Side-chain replacements in a minibinder against a MaoC family dehydratase

Target, a MaoC family dehydratase from Pseudomonadota: MNDGKKMYWEDFSPGVRECIGQVTVDRQEVFEFAERYDPQPFHIDEEAAKNSIYGGIIASGWHTCSMVMRLMCDSYLLNSTSLGSPGIEEVKWLLPVYPDDVLTAFRTVTETRASASKPDRGIVKTFWETENQSGDLVMSMAGINFFLRRAT

Starting design, a minibinder of 82 residues: GPTPEEIELYREVRAKAREILEAGEVTEEDIAELDQLFNARPSLKGNPLYMYVHILKRPGLSNDHRLKVVRELYEAAEEALQ

The predicted pose of the binder on its target:
């Protein structure tokens, strides 16, 4: 649980890369996610995955995004004034993610600006990087979030 | 097009991959050498060819499977140098 002060738009500052958490990729969850949302053979079929270039089961790229979303929620979003997001500008799936990989996610705020049309909020642009246990970059994302400004 | 640093990487990777394919065996030393070609170039972190080295580092792959991965790496380096 994030025990810090509630985060408003003004609490986000460009530049500093920060760890937002870590998750171990659970094999059973890989199957459950993929059976529901991404049932390609190399995500759900052990023999097909073994025979693929990947050499074994890999997590769906969308599952990796979902794990990072949970880390964002646990580390800062649930203790913030988030008003949601108009979207993710870019996702890159750079390396396969295997069961038992330990993923560490990082956040870098790249820009903040006040909303011109809605003075009660601001915009935060963020770049997220996800690394495995060896420090390899497995995924990156860039996106935009809205947060309330402090009242005055 | 690729940067001069990327071209240097792709040429070295292609040369090492060709050597491995001609030998018909993928050793742990071969994998470590390929890994070092990428790790020596931190400015190229996230290069798409690194996926093949990442796969090669998995335990328990047969030599035939490793050669399949090295062949794909060779072909990707060739294409990147077009």
């Amino acid at each position: 649980m994030n025990d810090g002060k509630k985060m408003y738009w003004e609490d986000f500052s460009p530049g500093v890369r920060e760890c937002i958490g870590q998750v171990t990729v659970d094999r059973q969850e890989v199957f459950e996610f993929a059976e529901r949302y991404d049932p390609q053979p190399f995500h759900i079929d052990e023999e097909a995955a073994k025979n693929s270039i990947y050499g074994g089961i890999i997590a769906s790229g969308w599952h990796t995004c979902s794990m990072v979303m949970r880390l964002m929620c646990d580390s800062y979003l649930l203790n913030s004034t988030s008003l949601g997001s108009p979207g993710i500008e870019e996702v890159k799936w750079l390396l396969p993610v295997y069961p038992d990989d330990v993923l560490t996610a990082f956040r870098t705020v790249t820009e903040t600006r006040a909303s011109a049309s809605k003075p009660d909020r601001g915009i935060v642009k963020t770049f997220w990087e996800t690394e495995n246990q060896s420090g390899d970059l497995v995924m990156s994302m860039a996106g935009i979030n809205f947060f309330l400004r402090r009242a005055t | 097009g690729p940067t001069p640093e990327e071209i240097e990487l792709y040429r070295e990777v292609r040369a090492k991959a060709r050597e491995i394919l001609e030998a018909g065996e993928v050793t742990e030393e071969d994998i470590a050498e390929l890994d070092q070609l990428f790790n020596a170039r931190p400015s190229l972190k996230g290069n798409p060819l690194y996926m093949y080295v990442h796969i090669l580092k998995r335990p328990g792959l047969s030599n035939d499977h490793r050669l399949k991965v090295v062949r794909e790496l060779y072909e990707a380096a060739e294409e990147a140098l077009q």

The site is made mostly of target loops and has three parts: the stretch from Lys50 to Gly56, a largely hydrophobic patch of Leu94, Leu95, Pro96 and Tyr98, and an acidic region around Glu129, Glu131 and Asp136. In the starting design, binder helix 4 lies against target Ile53, helix 3 covers target Leu95 and Pro96, and binder Lys45 forms a salt bridge with target Glu131. All structures and binding effects here are computed rather than measured, and they may be mistaken.

1. The first candidate carries N39K, in helix 2, and is predicted to bind more tightly than the starting design. Binder Asn39 has no lasting contact with the target, whereas the longer, positively charged lysine forms a salt bridge with target Asp136. Binder Tyr50 also settles against that aspartate. The new charge pair is the likely source of the gain, and this candidate becomes the running best.

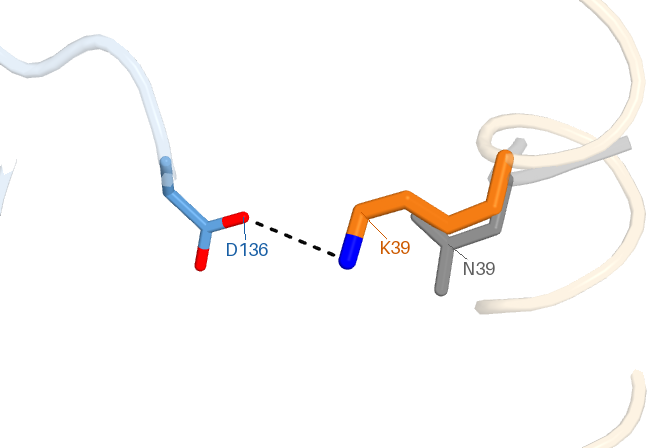
N39K is shown beside target Asp136, with the old side chain in gray, the new one in orange and the target in blue. Only one of the repeated predictions is pictured each time, with dashes for its possible hydrogen bonds; the description keeps to bonds found in a majority of the models.

2. With K45R in the loop before helix 3 and H54V within that helix, predicted affinity rises. Like the lysine, Arg45 forms a salt bridge with target Glu131 and a hydrogen bond to the backbone of Gly135, but it loses contact with Leu137 and sits near the like charge of target Arg17. Val54 still rests on target Leu95, giving up the histidine's packing and backbone hydrogen bond with Pro96. Binder Met51 shifts from target Pro96 to Leu95. Neither replacement can be credited alone, and both are carried forward.

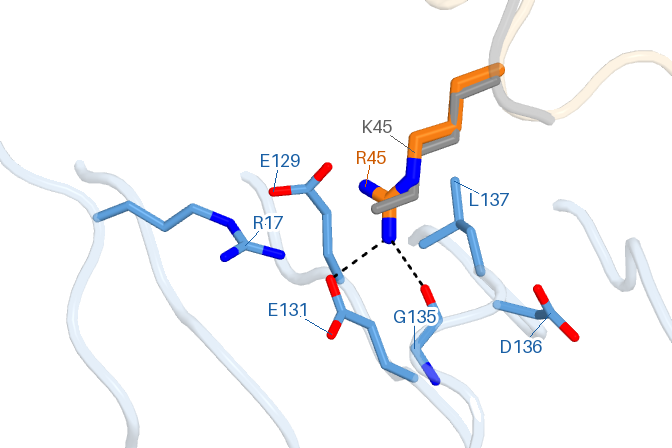
K45R is shown among target Arg17, Glu129, Glu131, Gly135, Asp136 and Leu137.

3. Y50R, in helix 3, ranks worse than the running best. The tyrosine lies against target Leu95 and Asp136. Arginine keeps the Leu95 contact and forms a salt bridge with Asp136, but binder Lys39 loses its own bridge to that residue, and Met51 moves back to target Pro96. The candidate seems to trade one charge pair for another while sacrificing an aromatic ring. Tyr50 stays.

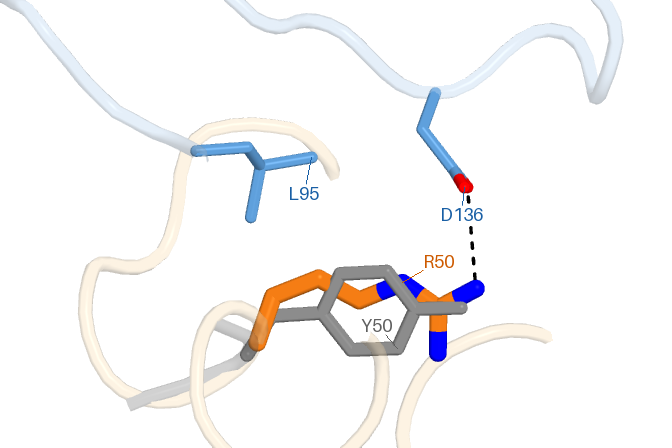
Y50R is shown with target Leu95 and Asp136.

4. H65N and E72M are made together in helix 4, and the modelled interface deteriorates sharply. In the running best, His65 hydrogen-bonds to the backbone of target Ser52 and Ile53, and both His65 and Glu72 lean against Ile53. The candidate cannot be placed reliably on the target, so its contacts are unknown. A shorter asparagine might fail to reach the backbone, but the effects of the replacements cannot be separated. Neither is kept.

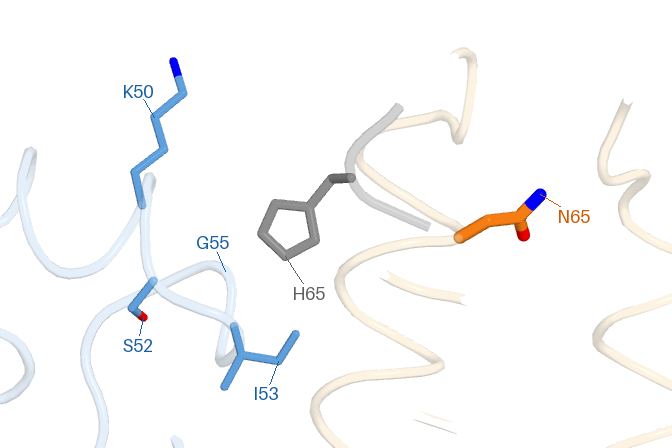
H65N is shown near target Lys50, Ser52, Ile53 and Gly55, with the candidate laid onto the earlier design's pose.

5. V54F, in helix 3, leaves predicted affinity about where it was. Valine touches target Leu95, while the larger ring also reaches Pro96 and Asp136, and binder Tyr52 and Ile55 gain hydrophobic contacts. Meanwhile, binder Lys39 and Tyr50 lose their hold on target Asp136, and Met51 exchanges target Leu95 for Pro96. Gains and losses plausibly cancel, and the running best keeps Val54.

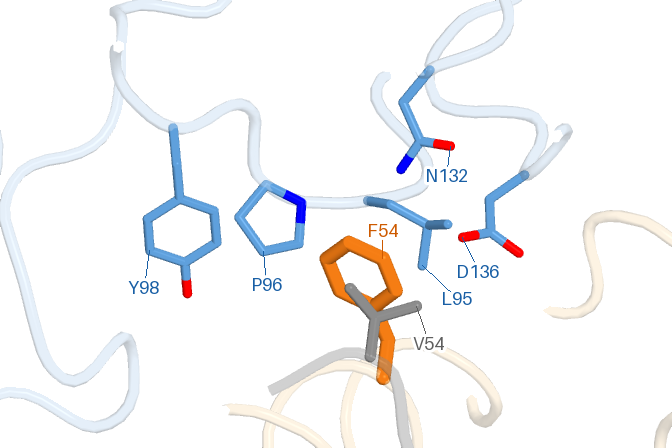
V54F is shown with target Leu95, Pro96, Tyr98, Asn132 and Asp136.

6. The candidate with M51D, also in helix 3, is predicted to bind far more weakly. Methionine lies against target Leu95, and with aspartate there is no dependable model of the complex. A likely reason is that a short, charged side chain would have to shed water against a hydrophobic patch that offers no compensating partner. The replacement is dropped.

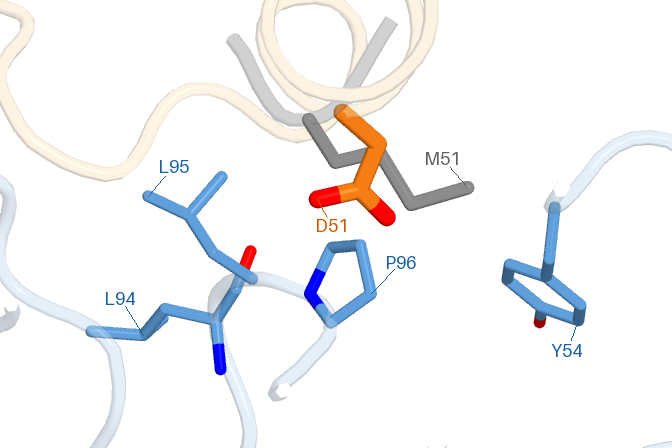
M51D is shown with target Tyr54, Leu94, Leu95 and Pro96.

7. With Y50H, the modelled interaction gets weaker. The smaller, more polar ring only grazes target Leu95 and Asp136, where tyrosine makes firm contact. Binder Asp35 also comes close to target Asp136, bringing negative charges together. Binder Arg45 picks up a contact with target Leu137, apparently too little to compensate, and the running best is unchanged.

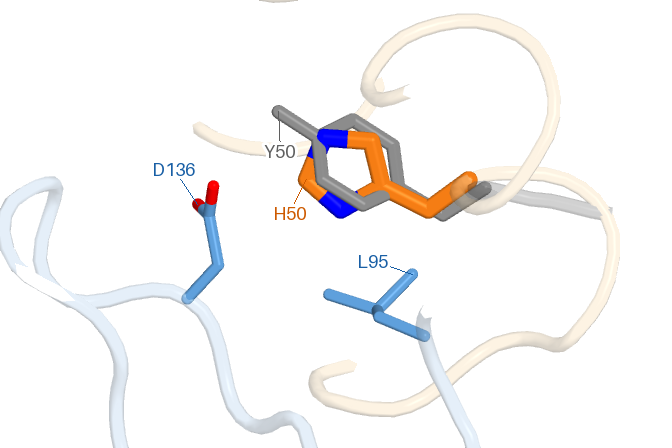
Y50H is shown beside target Leu95 and Asp136.

8. R11E, in helix 1, ranks about level with the running best. Neither side chain has a persistent contact with the target, which probably explains why even a charge reversal makes so little difference. The replacement is not carried forward.

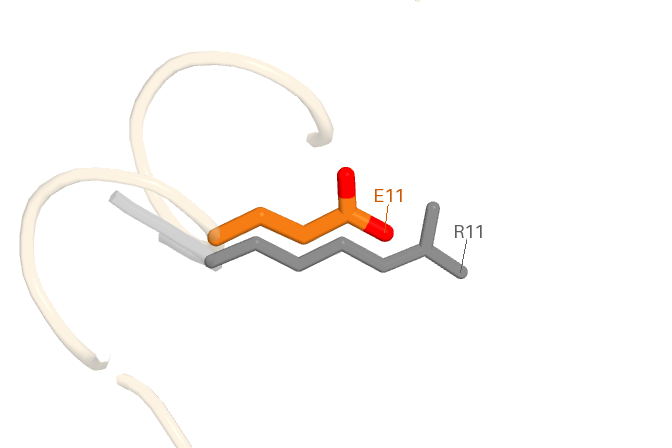
R11E is shown with no target residue close enough to be drawn.

9. K68W is made in helix 4, and the modelled interface improves. Lysine hydrogen-bonds to the backbone of target Asn51. Tryptophan gives up that bond and lies against target Ser52 and Ile53, while binder Arg45 gains contact with target Leu137. Covering the loop with a broad ring may be worth more than a hydrogen bond from a flexible side chain. This candidate is the new running best.

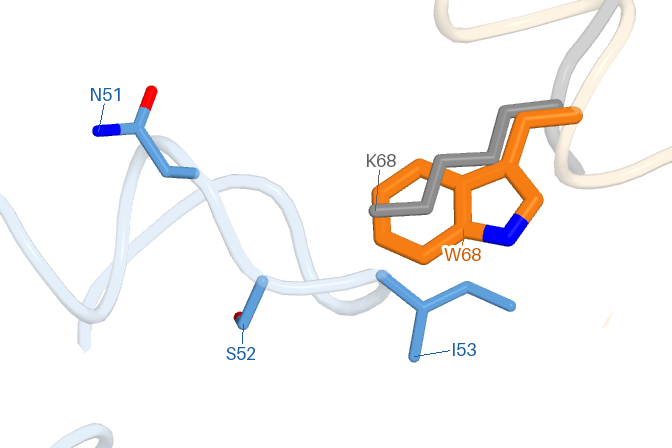
K68W is shown with target Asn51, Ser52 and Ile53.

10. Y50I goes into helix 3, and predicted affinity falls. Isoleucine retains the tyrosine's contact with target Leu95 but misses Asp136, and binder Arg45 no longer lies against target Glu131 and Leu137. Hydrophobicity alone thus appears insufficient here. Together with the arginine and histidine results, this suggests a need for a ring large enough to span target Leu95 and Asp136. Tyr50 is retained.

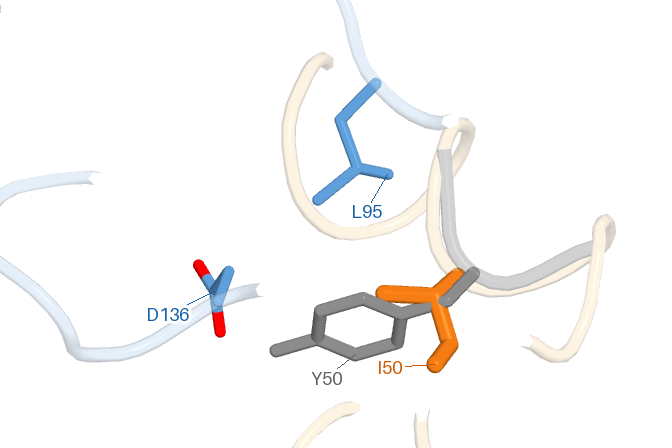
Y50I is shown next to target Leu95 and Asp136.

11. The candidate combining H65M and W68H, both in helix 4, ranks far worse. Met65 lacks the histidine's backbone hydrogen bonds and merely brushes target Lys50, Asn51 and Ser52. His68 has no stable contact to replace the tryptophan's cover of target Ser52 and Ile53. Binder Ile55 and Val69 also part from target Tyr54 and Ile53, respectively. The hold on this whole loop appears to loosen, though the share due to each replacement is unknown. Both are discarded.

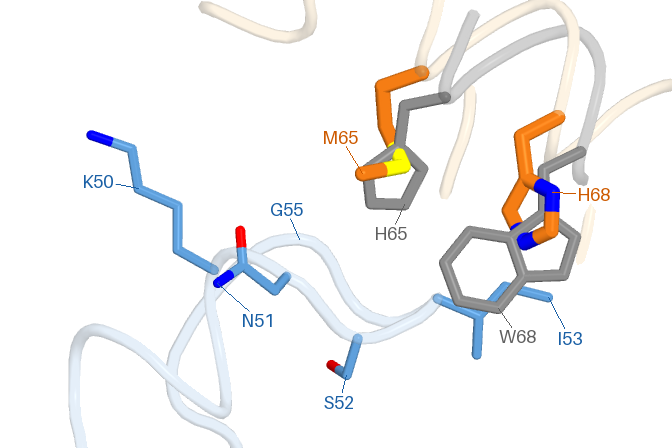
H65M and W68H are shown with target Lys50, Asn51, Ser52, Ile53 and Gly55.

12. After V69R, in helix 4, the modelled interaction gets much weaker. Arginine still touches target Ile53, as valine does, but binder His65 loses its hydrogen bond to the Ile53 backbone. Binder Trp68 also leaves target Ser52, and Met51 leaves target Leu95. The long, charged side chain probably fits poorly in a compact hydrophobic space and displaces its neighbours. Val69 remains.

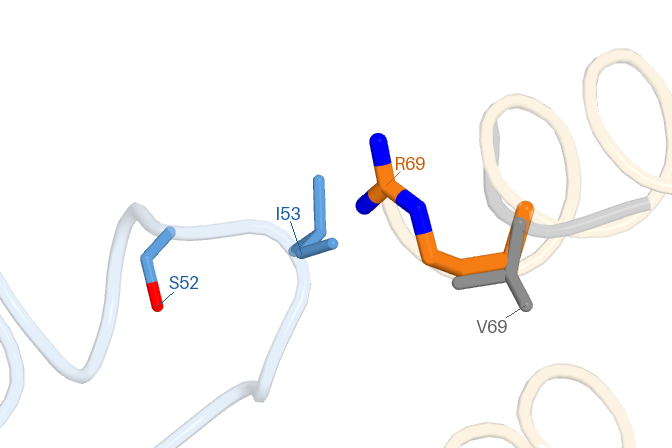
V69R is shown beside target Ser52 and Ile53.

13. H65W is made on its own, and predicted affinity falls steeply. Tryptophan spreads over target Lys50, Asn51, Ser52, Ile53 and Gly55, but does not reproduce the histidine's hydrogen bonds to the backbone of Ser52 and Ile53. Wider contact seems a poor substitute for well-placed polar bonds, a reading consistent with the earlier paired replacements involving this position. The running best keeps His65.

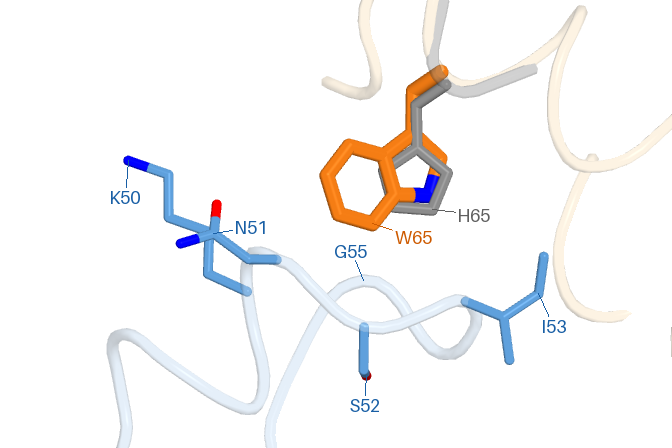
H65W is shown among target Lys50, Asn51, Ser52, Ile53 and Gly55.

14. With R45Y and G46I in the loop before helix 3, the binder is predicted to bind much more weakly. In the running best, Arg45 forms salt bridges with target Glu129 and Glu131, hydrogen-bonds to the Gly135 backbone and touches Leu137. Tyrosine keeps only the Leu137 contact. Ile46 presses against target Leu94 and Leu137, which glycine only skims, and binder Met51 loses target Leu95. Lost charge pairing and a less flexible loop could both contribute. Neither replacement is adopted.

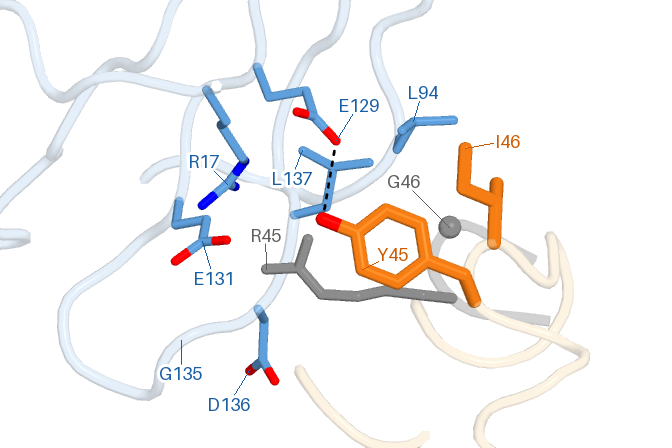
R45Y and G46I are shown with target Arg17, Leu94, Glu129, Glu131, Gly135, Asp136 and Leu137.

15. M51W, in helix 3, ranks worse than the running best. Methionine contacts target Leu95, whereas tryptophan reaches Tyr54, Leu94 and Pro96 as well. The contacts alone do not explain the decline, although a rigid, bulky ring may be harder to accommodate than a flexible chain. Met51 stays.

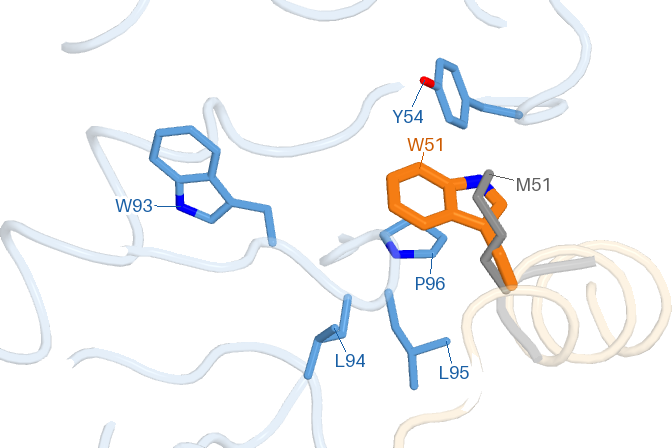
M51W is shown with target Tyr54, Trp93, Leu94, Leu95 and Pro96.

16. With R45F in the loop, the modelled interface deteriorates. Phenylalanine rests against target Asp136 and Leu137 but cannot supply the arginine's salt bridges or backbone hydrogen bond. As with tyrosine, an uncharged ring appears ill suited to this acidic region, and Arg45 is retained.

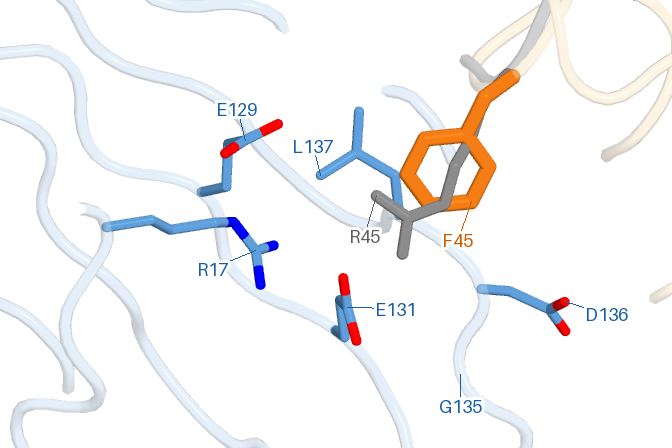
R45F is shown among target Arg17, Glu129, Glu131, Gly135, Asp136 and Leu137.

The overall best is candidate 9, which carries N39K, K45R, H54V and K68W. It is predicted to bind far more tightly than the starting design, and its interface is modelled with confidence.

Final design: GPTPEEIELYREVRAKAREILEAGEVTEEDIAELDQLFKARPSLRGNPLYMYVVILKRPGLSNDHRLWVVRELYEAAEEALQ

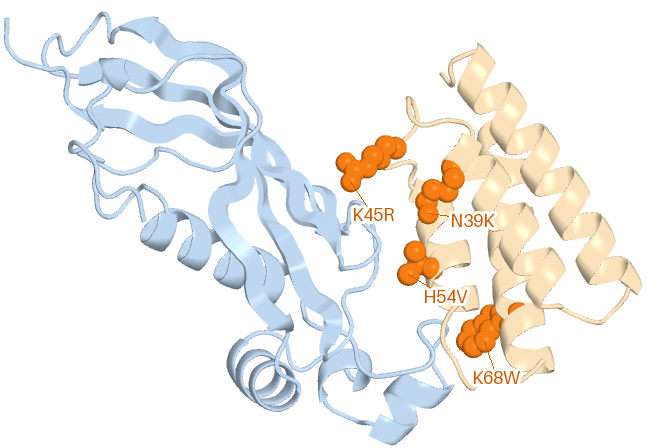
The final complex is shown with the target in pale blue, the binder in pale orange and the side chains that differ from the start as orange spheres.

At the target's acidic region, the predictions favor long, positively charged binder side chains: Lys39 facing target Asp136, and Arg45 facing target Glu129, Glu131 and the Gly135 backbone. Over target Leu95 and Pro96, they favor an aromatic Tyr50 and a flexible, hydrophobic Met51, while binder position 54 accepts valine or phenylalanine about equally. Around target Ser52 and Ile53, they favor His65 for backbone hydrogen bonds, Trp68 for broad cover and a compact, hydrophobic Val69.

The predictions argue against aromatic rings at binder position 45, charged side chains at 50, 51 or 69, smaller side chains at 50, and tryptophan at 51 or 65. They give little reason to enlarge a side chain just to touch more of the target, especially at the cost of a salt bridge or the backbone hydrogen bonds made by His65.